Biochemist: The target is the flagellar protein FliL from Gammaproteobacteria: MQRRRLSLLLIAALLLPFTVSAEEDEAPANQTAYVEMKPSFVGTIGTGPRIQYLKADVALRTEDPAAVSRIEYHDPLIRNALVTLFARQTTDDLSSMDGKEALRATALETVQAVLTEEEGAPLVDDLLFTNLIVQ

The starting minibinder is: SEEDLEDLSPEEKKRFVKRWLYYNLIGNYPGGEFPDDITPEEEARIDELMAKNPNIKKLFEEQLAKLQ

In silico complex, binder last:
């Protein structure tokens, strides 16, 4: 069987760019930025004889502070998508911590989809409810 | 909140949904307070937004149907 005299140098050279790519994935902790969405979201939930209100305060996290202005530029599209999502929740969806976490995860994916369509990248790596009240 | 939305007239329900849309999509309310009403100017702004954006018109209709 032909030994690999090709070269450990060639293989190493190919791997060196990949190693550099891995280092480029590290972001300094002080480069994390948050975009608080204001005002609070208000949704109506429930379909029974009484309608309850959902009030949500949302913060979007990015590891690229340069993306903040692009995220803010798309505020109307992001708000529309999140308002639509929150308006479709039911009381049962939000009665447990698991339901609230599912909403958070869906909200993150929703924002990432909007930004990917508009900017070509998700820009946001997390969505946090800084307040989530059902009344 | 204890708003009894089911007792509202059809016109009051439309105004509620427009107020809700304005607050969520347009309004800049420091402190995040949901307003008790909207002005004629705010209502006209929402009417214009719905006329220009079919997805927002659809959201209005879905929310209004929810109150019926």

Structural biologist: The structures and binding effects here, however plausible, are computed rather than measured.

Biochemist: The first design makes the changes S1G and I46L. What do those residues touch?

Structural biologist: The binder's Ser1 grazes target Tyr53 and Gln135, while its Ile46, in helix 2, has no consistent partner on FliL. The pair is expected to reduce affinity, so the starting design remains the baseline. No reliable binding arrangement emerges, and such sparse contacts don't explain why.

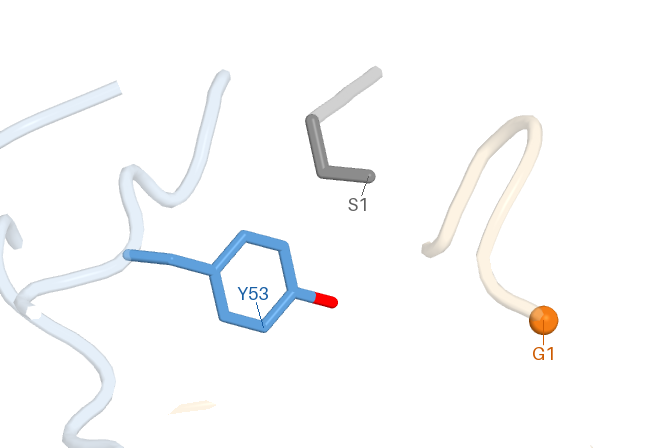
S1G overlaid on the earlier pose near target Tyr53, with the old side chain gray, the new residue orange and target residues blue. Here and below, any dashes link polar atoms that lie close in one sampled model; the text counts only contacts that most of the models share.

Biochemist: What about F16E with L59F?

Structural biologist: Phe16 in binder helix 1 rests against target Tyr53, and Leu59 in helix 3 brushes target Val83 and Thr84. These changes are expected to reduce affinity and are dropped. The binder cannot be placed with confidence. A charge beside an aromatic ring or extra bulk at 59 could be responsible.

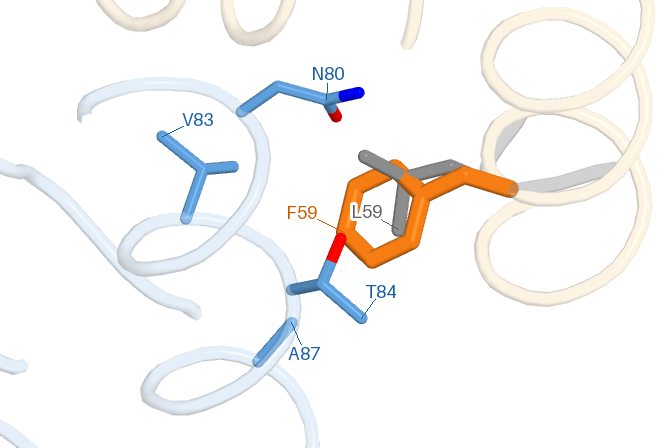
L59F overlaid on the earlier pose, with target Asn80, Val83, Thr84 and Ala87.

Biochemist: And L25I with K66Q?

Structural biologist: Binder Leu25, in helix 1, lies against target Asn80 and Val83. Binder Lys66, in helix 3, hydrogen-bonds to target Thr44 and the backbones of Thr44 and Ala87. Reduced affinity is expected, so the baseline stands. There is no dependable pose, but branched isoleucine may fit poorly, or the shorter glutamine may miss lysine's partners.

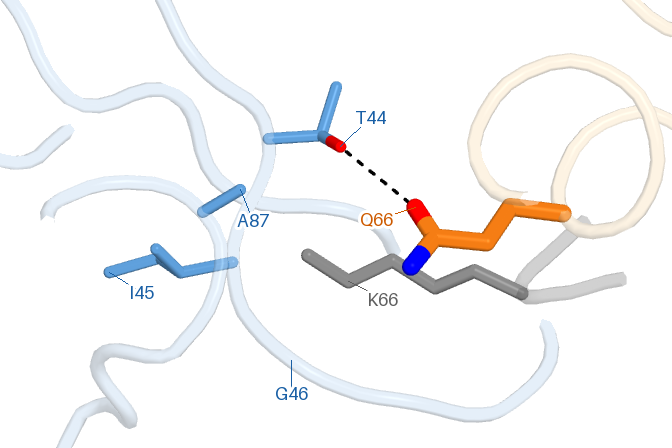
K66Q beside target Thr44, Ile45, Gly46 and Ala87.

Biochemist: How do E2Y and I56N fare?

Structural biologist: Glu2, in the binder's strand, has no lasting target contact, and Ile56 in helix 3 only skims target Asn80. This design is expected to enhance affinity greatly and becomes the baseline. Tyr2 lies against target Arg50, Ile51 and Gln52, Asn56 hydrogen-bonds to target Asn80, and binder Lys66 gains packing against target Thr44. Both a broad ring on the target's strand and a polar partner for its amide could help.

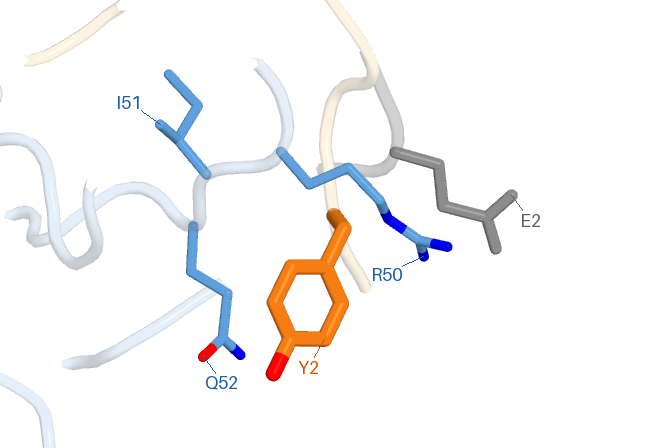
E2Y with target Arg50, Ile51 and Gln52.

Biochemist: What happens with Y23F and N56I?

Structural biologist: Binder Tyr23, in helix 1, contacts target Pro39, Ser40 and Val42 and hydrogen-bonds to the Ser40 backbone. Asn56 has its bond to target Asn80. The pair is expected to reduce affinity sharply and is discarded. No trustworthy pose results. Each change removes a hydrogen-bonding group, so either loss may matter.

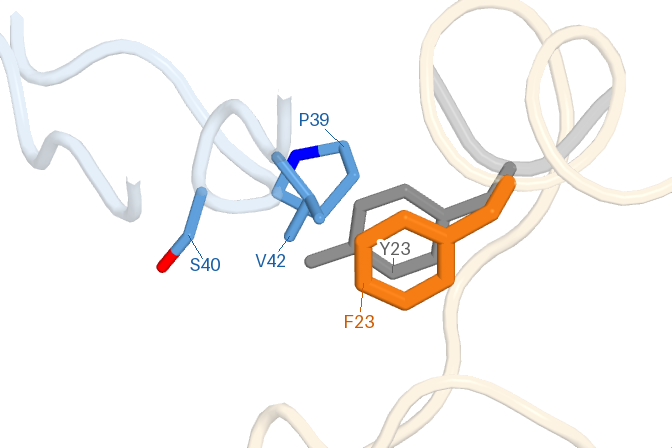
Y23F with target Pro39, Ser40 and Val42.

Biochemist: And Y2H alone?

Structural biologist: It replaces the ring covering target Arg50, Ile51 and Gln52. That is expected to reduce affinity, so Tyr2 stays. Histidine merely grazes target Tyr53, and binder Lys66 and Leu67 lose their packing against target Thr44 and Ile51, respectively. In this setting, histidine seems to seat the binder less well along the target's strand.

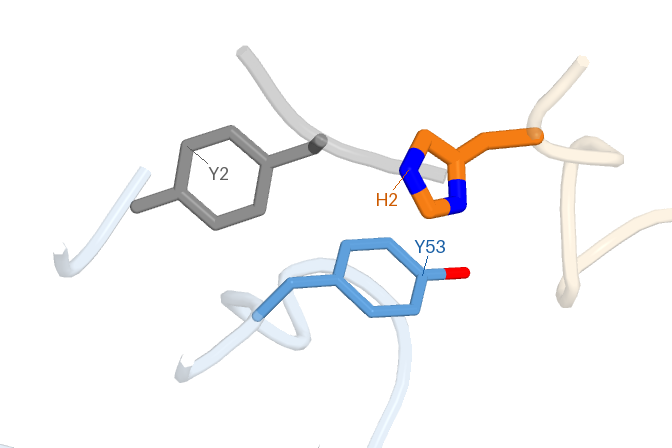
Y2H near target Tyr53, with the old binder overlaid on the new pose.

Biochemist: What does S1G do together with Y23F?

Structural biologist: Binder Ser1 lightly touches target Gln52 and Gln135, and Tyr23 has its packing and its bond to the target's Ser40 backbone. A large reduction in affinity is expected, and neither change is kept. The pose is uncertain. Both designs containing Y23F suggest that the hydroxyl matters, though neither isolates it.

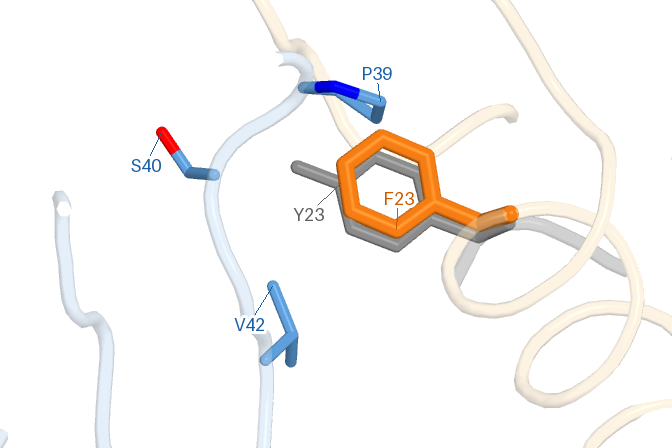
Y23F beside target Pro39, Ser40 and Val42.

Biochemist: How about F16S with L67Y?

Structural biologist: Binder Phe16 now contacts target Ile51 and Tyr53, and Leu67, in helix 3, also meets Ile51. Together the changes are expected to enhance affinity substantially, giving a new baseline. Ser16 makes no steady contact, Tyr67 still meets target Ile51, and binder Arg19 gains a hydrogen bond to target Tyr53, although Lys66 loses its packing against target Thr44. Serine may make room for Arg19, or tyrosine may cover Ile51 better. Either way, Phe16 appears dispensable here.

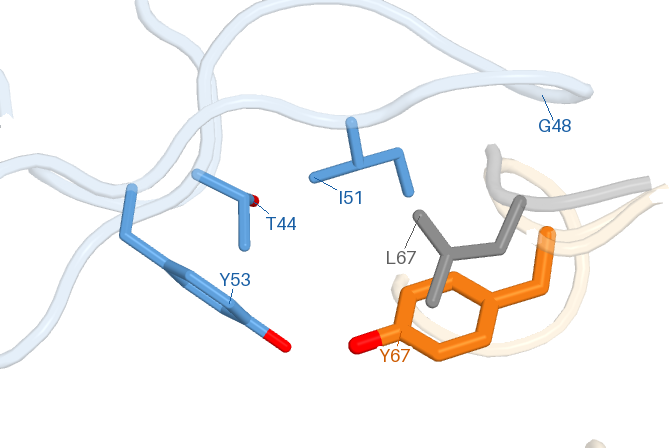
L67Y among target Thr44, Gly48, Ile51 and Tyr53.

Biochemist: What follows from S1G and N24I?

Structural biologist: Binder Ser1 now shares a backbone hydrogen bond with target Gln135. Asn24, in helix 1, bonds to the target's Val42 backbone, touches its Val83, and uses its own backbone to bond to target Arg79. The design is expected to reduce affinity severely, and the baseline holds. No convincing complex forms. Isoleucine's side chain cannot hydrogen-bond, a plausible cause, though glycine could also loosen the terminus.

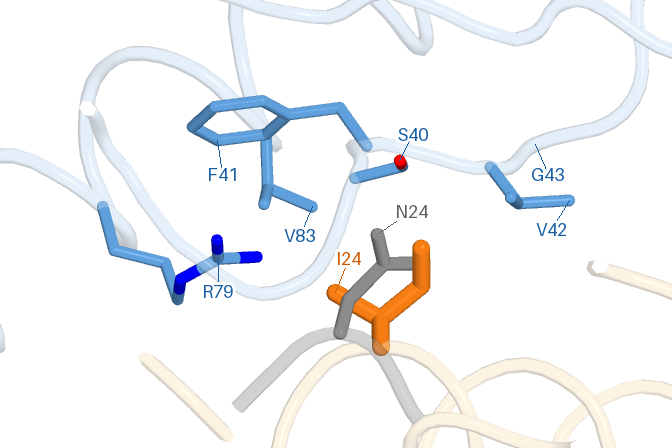
N24I with target Ser40, Phe41, Val42, Gly43, Arg79 and Val83.

Biochemist: And N55S with E62Y?

Structural biologist: Both sit in binder helix 3, where Asn55 skims target Asn80 and Glu62 forms a salt bridge with target Arg88. The expectation is reduced affinity, so both are dropped. Ser55 keeps the faint contact, while Tyr62 leans on target Ala87 and Arg88. That packing probably fails to repay the lost charge pairing.

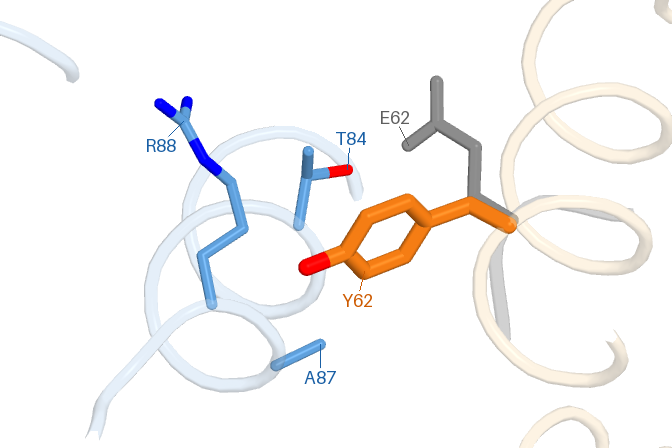
E62Y near target Thr84, Ala87 and Arg88.

Biochemist: What about D4N and K66R?

Structural biologist: Asp4, in the binder's strand, rests against target Arg50. Lys66 touches target Thr47 and hydrogen-bonds to Thr44 and the Gly48 and Ala87 backbones. This pair is expected to enhance affinity and is carried forward. Asn4 only brushes target Pro49 and Arg50. Arg66 keeps the Gly48 bond and lies against target Thr47 and Ala87, despite the nearby positive charge of target Arg88. Binder Tyr67 gains a hydrogen bond to target Tyr53. The added contacts may outweigh the repulsion, but neither change can take sole credit.

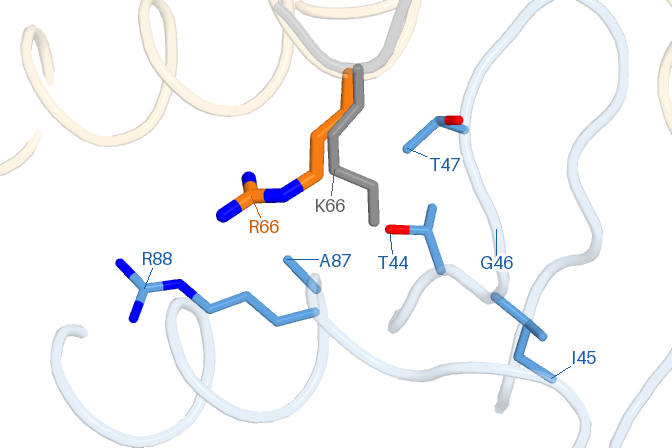
K66R with target Thr44, Gly46, Thr47, Ala87 and Arg88.

Biochemist: What does Y29W do by itself?

Structural biologist: Tyr29, in a binder loop, contacts target Lys55. Tryptophan is expected to enhance affinity and joins the baseline. It spreads across target Val42, Tyr53, Leu54, Lys55 and Gln135. The larger ring probably fills this surface better, enough to offset some packing lost by binder Glu3, Trp20 and Leu59.

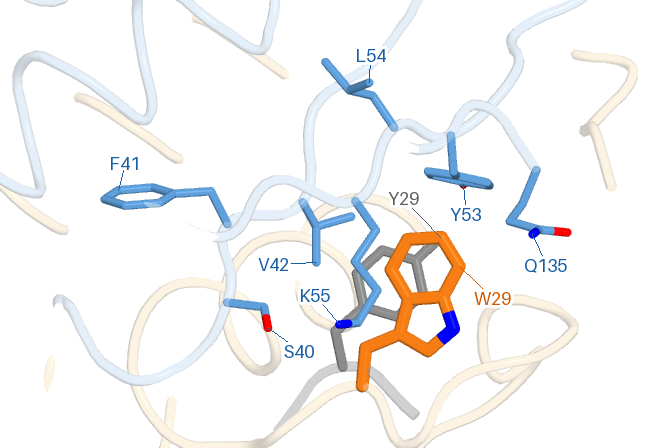
Y29W with target Val42, Tyr53, Leu54, Lys55 and Gln135.

Biochemist: And Y2N with E6M?

Structural biologist: Binder Tyr2 lies against target Arg50 and Gln52, and Glu6, in a loop, against target Pro49. Affinity is expected to stay about the same, so the baseline is retained. Asn2 just grazes target Ile51 and Gln52, Met6 keeps the Pro49 contact, and binder Arg66 gains packing against target Arg88. Either the tyrosine is not essential here, or methionine compensates for its loss.

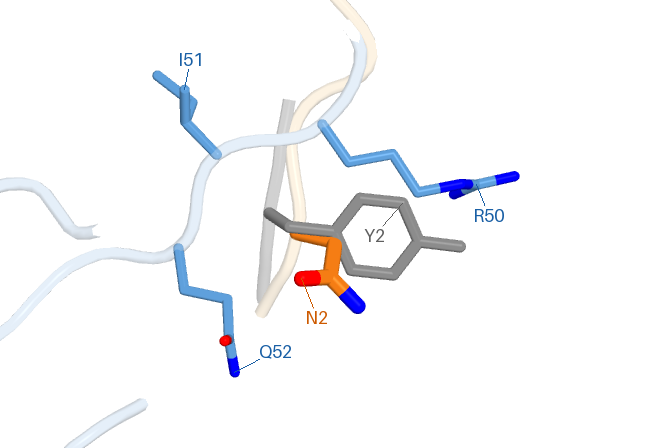
Y2N beside target Arg50, Ile51 and Gln52.

Biochemist: How does the design with W20I and N24I fare?

Structural biologist: Trp20 and Asn24, a turn apart in binder helix 1, both hydrogen-bond to the target's Val42 backbone and press against its Val42 and Val83. Replacing them is expected to reduce affinity greatly, so both stay. The binder has no reliable placement. Isoleucines are hydrophobic, but this patch probably also needs side chains that satisfy its backbone.

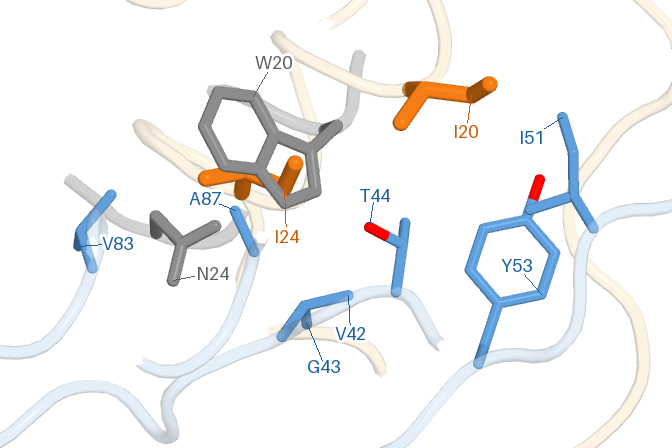
W20I and N24I with target Val42, Gly43, Thr44, Ile51, Tyr53, Val83 and Ala87.

Biochemist: What about I26Y and Q63T?

Structural biologist: Binder Ile26, in helix 1, skims target Pro39, and Gln63, in helix 3, hydrogen-bonds to target Thr44. A steep reduction in affinity is expected, leaving the baseline in place. Neither new residue holds a steady contact. Despite some packing gains elsewhere, binder Arg19 loses its bond to target Tyr53, and Trp29 loses target Tyr53 and Leu54. Threonine may be too short to reach, or the bulky tyrosine may displace the neighboring loop.

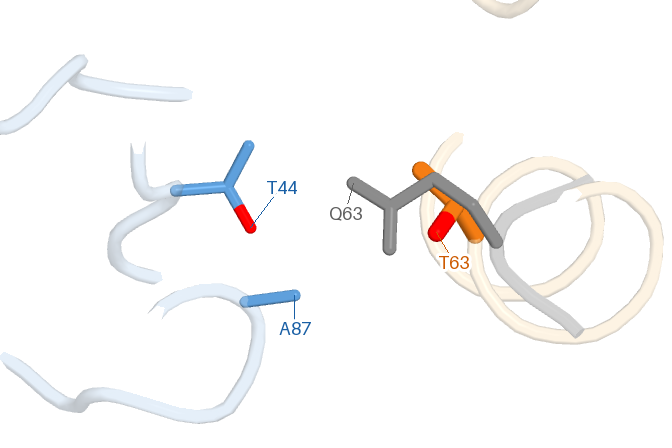
Q63T near target Thr44 and Ala87.

Biochemist: And F34W with Y67F?

Structural biologist: Phe34, in a binder loop, contacts target Val42 and Tyr53, while Tyr67 meets target Ile51. These changes are expected to leave affinity essentially unchanged and are not adopted. Both new rings keep those partners. Binder Asn28 gains packing against target Pro39 and hydrogen bonds to Ser40, while Arg19 loses its bond to target Tyr53 and Trp29 loses target Leu54. The gains and losses may cancel.

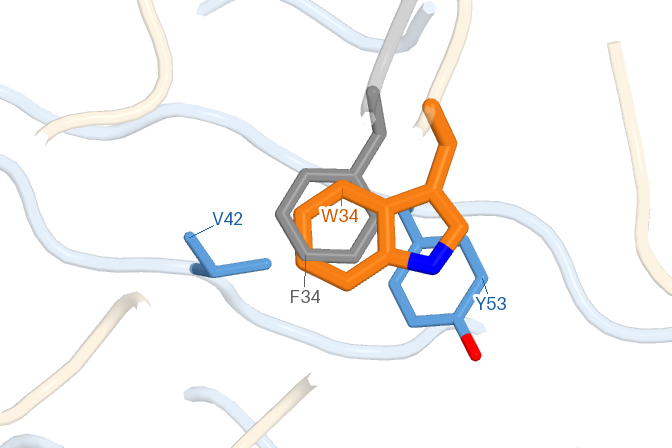
F34W with target Val42 and Tyr53.

Biochemist: What happens with N4S and L59F?

Structural biologist: Binder Asn4 brushes target Pro49, and Leu59 now sits against target Asn80 and Val83. The pair is expected to reduce affinity sharply and is set aside. Ser4 stays peripheral, Phe59 retains only Val83, and binder Gln63 loses its bond to target Thr44, though Glu3 regains packing against target Tyr53. The ring may push helix 3 out of position, which fits the earlier design with L59F, but that change never appears alone.

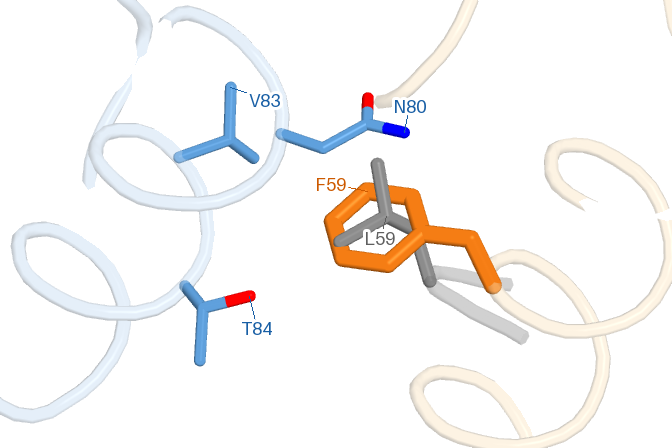
L59F beside target Asn80, Val83 and Thr84.

Biochemist: And Y23V with N24Y?

Structural biologist: Binder Tyr23 now only grazes target Pro39, Ser40 and Val42, while Asn24 keeps its bonds to target Val42 and Arg79. Greatly reduced affinity is expected, so neither is kept. No dependable pose emerges. Tyrosine may be too large for asparagine's site, and losing the ring at 23 may contribute.

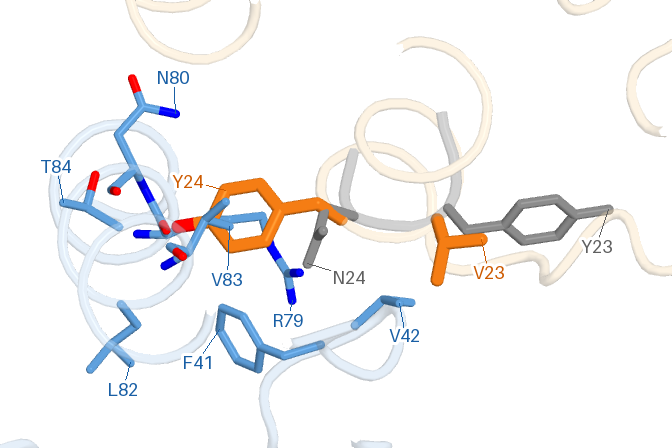
Y23V and N24Y overlaid on the earlier pose, with target Phe41, Val42, Arg79, Asn80 and Val83.

Biochemist: Which design is best overall?

Structural biologist: The one carrying E2Y, D4N, F16S, Y29W, I56N, K66R and L67Y. Its interface is predicted with confidence, and together these changes are expected to enhance affinity greatly over the start.

Its sequence is: SYENLEDLSPEEKKRSVKRWLYYNLIGNWPGGEFPDDITPEEEARIDELMAKNPNNKKLFEEQLARYQ

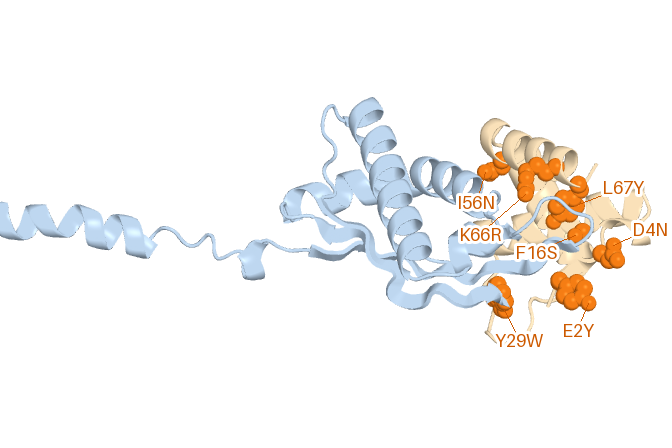
The final complex, with the target pale blue, the binder pale orange and side chains that differ from the start as orange spheres.

Biochemist: So what does FliL want from a binder?

Structural biologist: The predictions favor side chains that both pack and hydrogen-bond at the center, as binder Trp20 and Asn24 do around target Val42 and Val83. They also favor aromatic cover for the target's strands, with tryptophan at binder position 29, the only gain traced to a single change, and rings at 34 and 67, where some variation is tolerated.

Around that center, the binder's N-terminal backbone bonds to target Pro49, Ile51 and Gln135, with tyrosine preferred to histidine at position 2. Long polar side chains suit the rim: binder Arg19 reaches target Tyr53, and binder Gln63 and Arg66 reach target Thr44.

The cautions come from paired changes and are less certain. The predictions favor keeping the binder's Tyr23, Asn56, Glu62 and leucines at 25 and 59, and avoiding a bulky ring at 26 or 59, a shorter side chain at 63 or 66, or any loss of the hydrogen bonds at 20 and 24.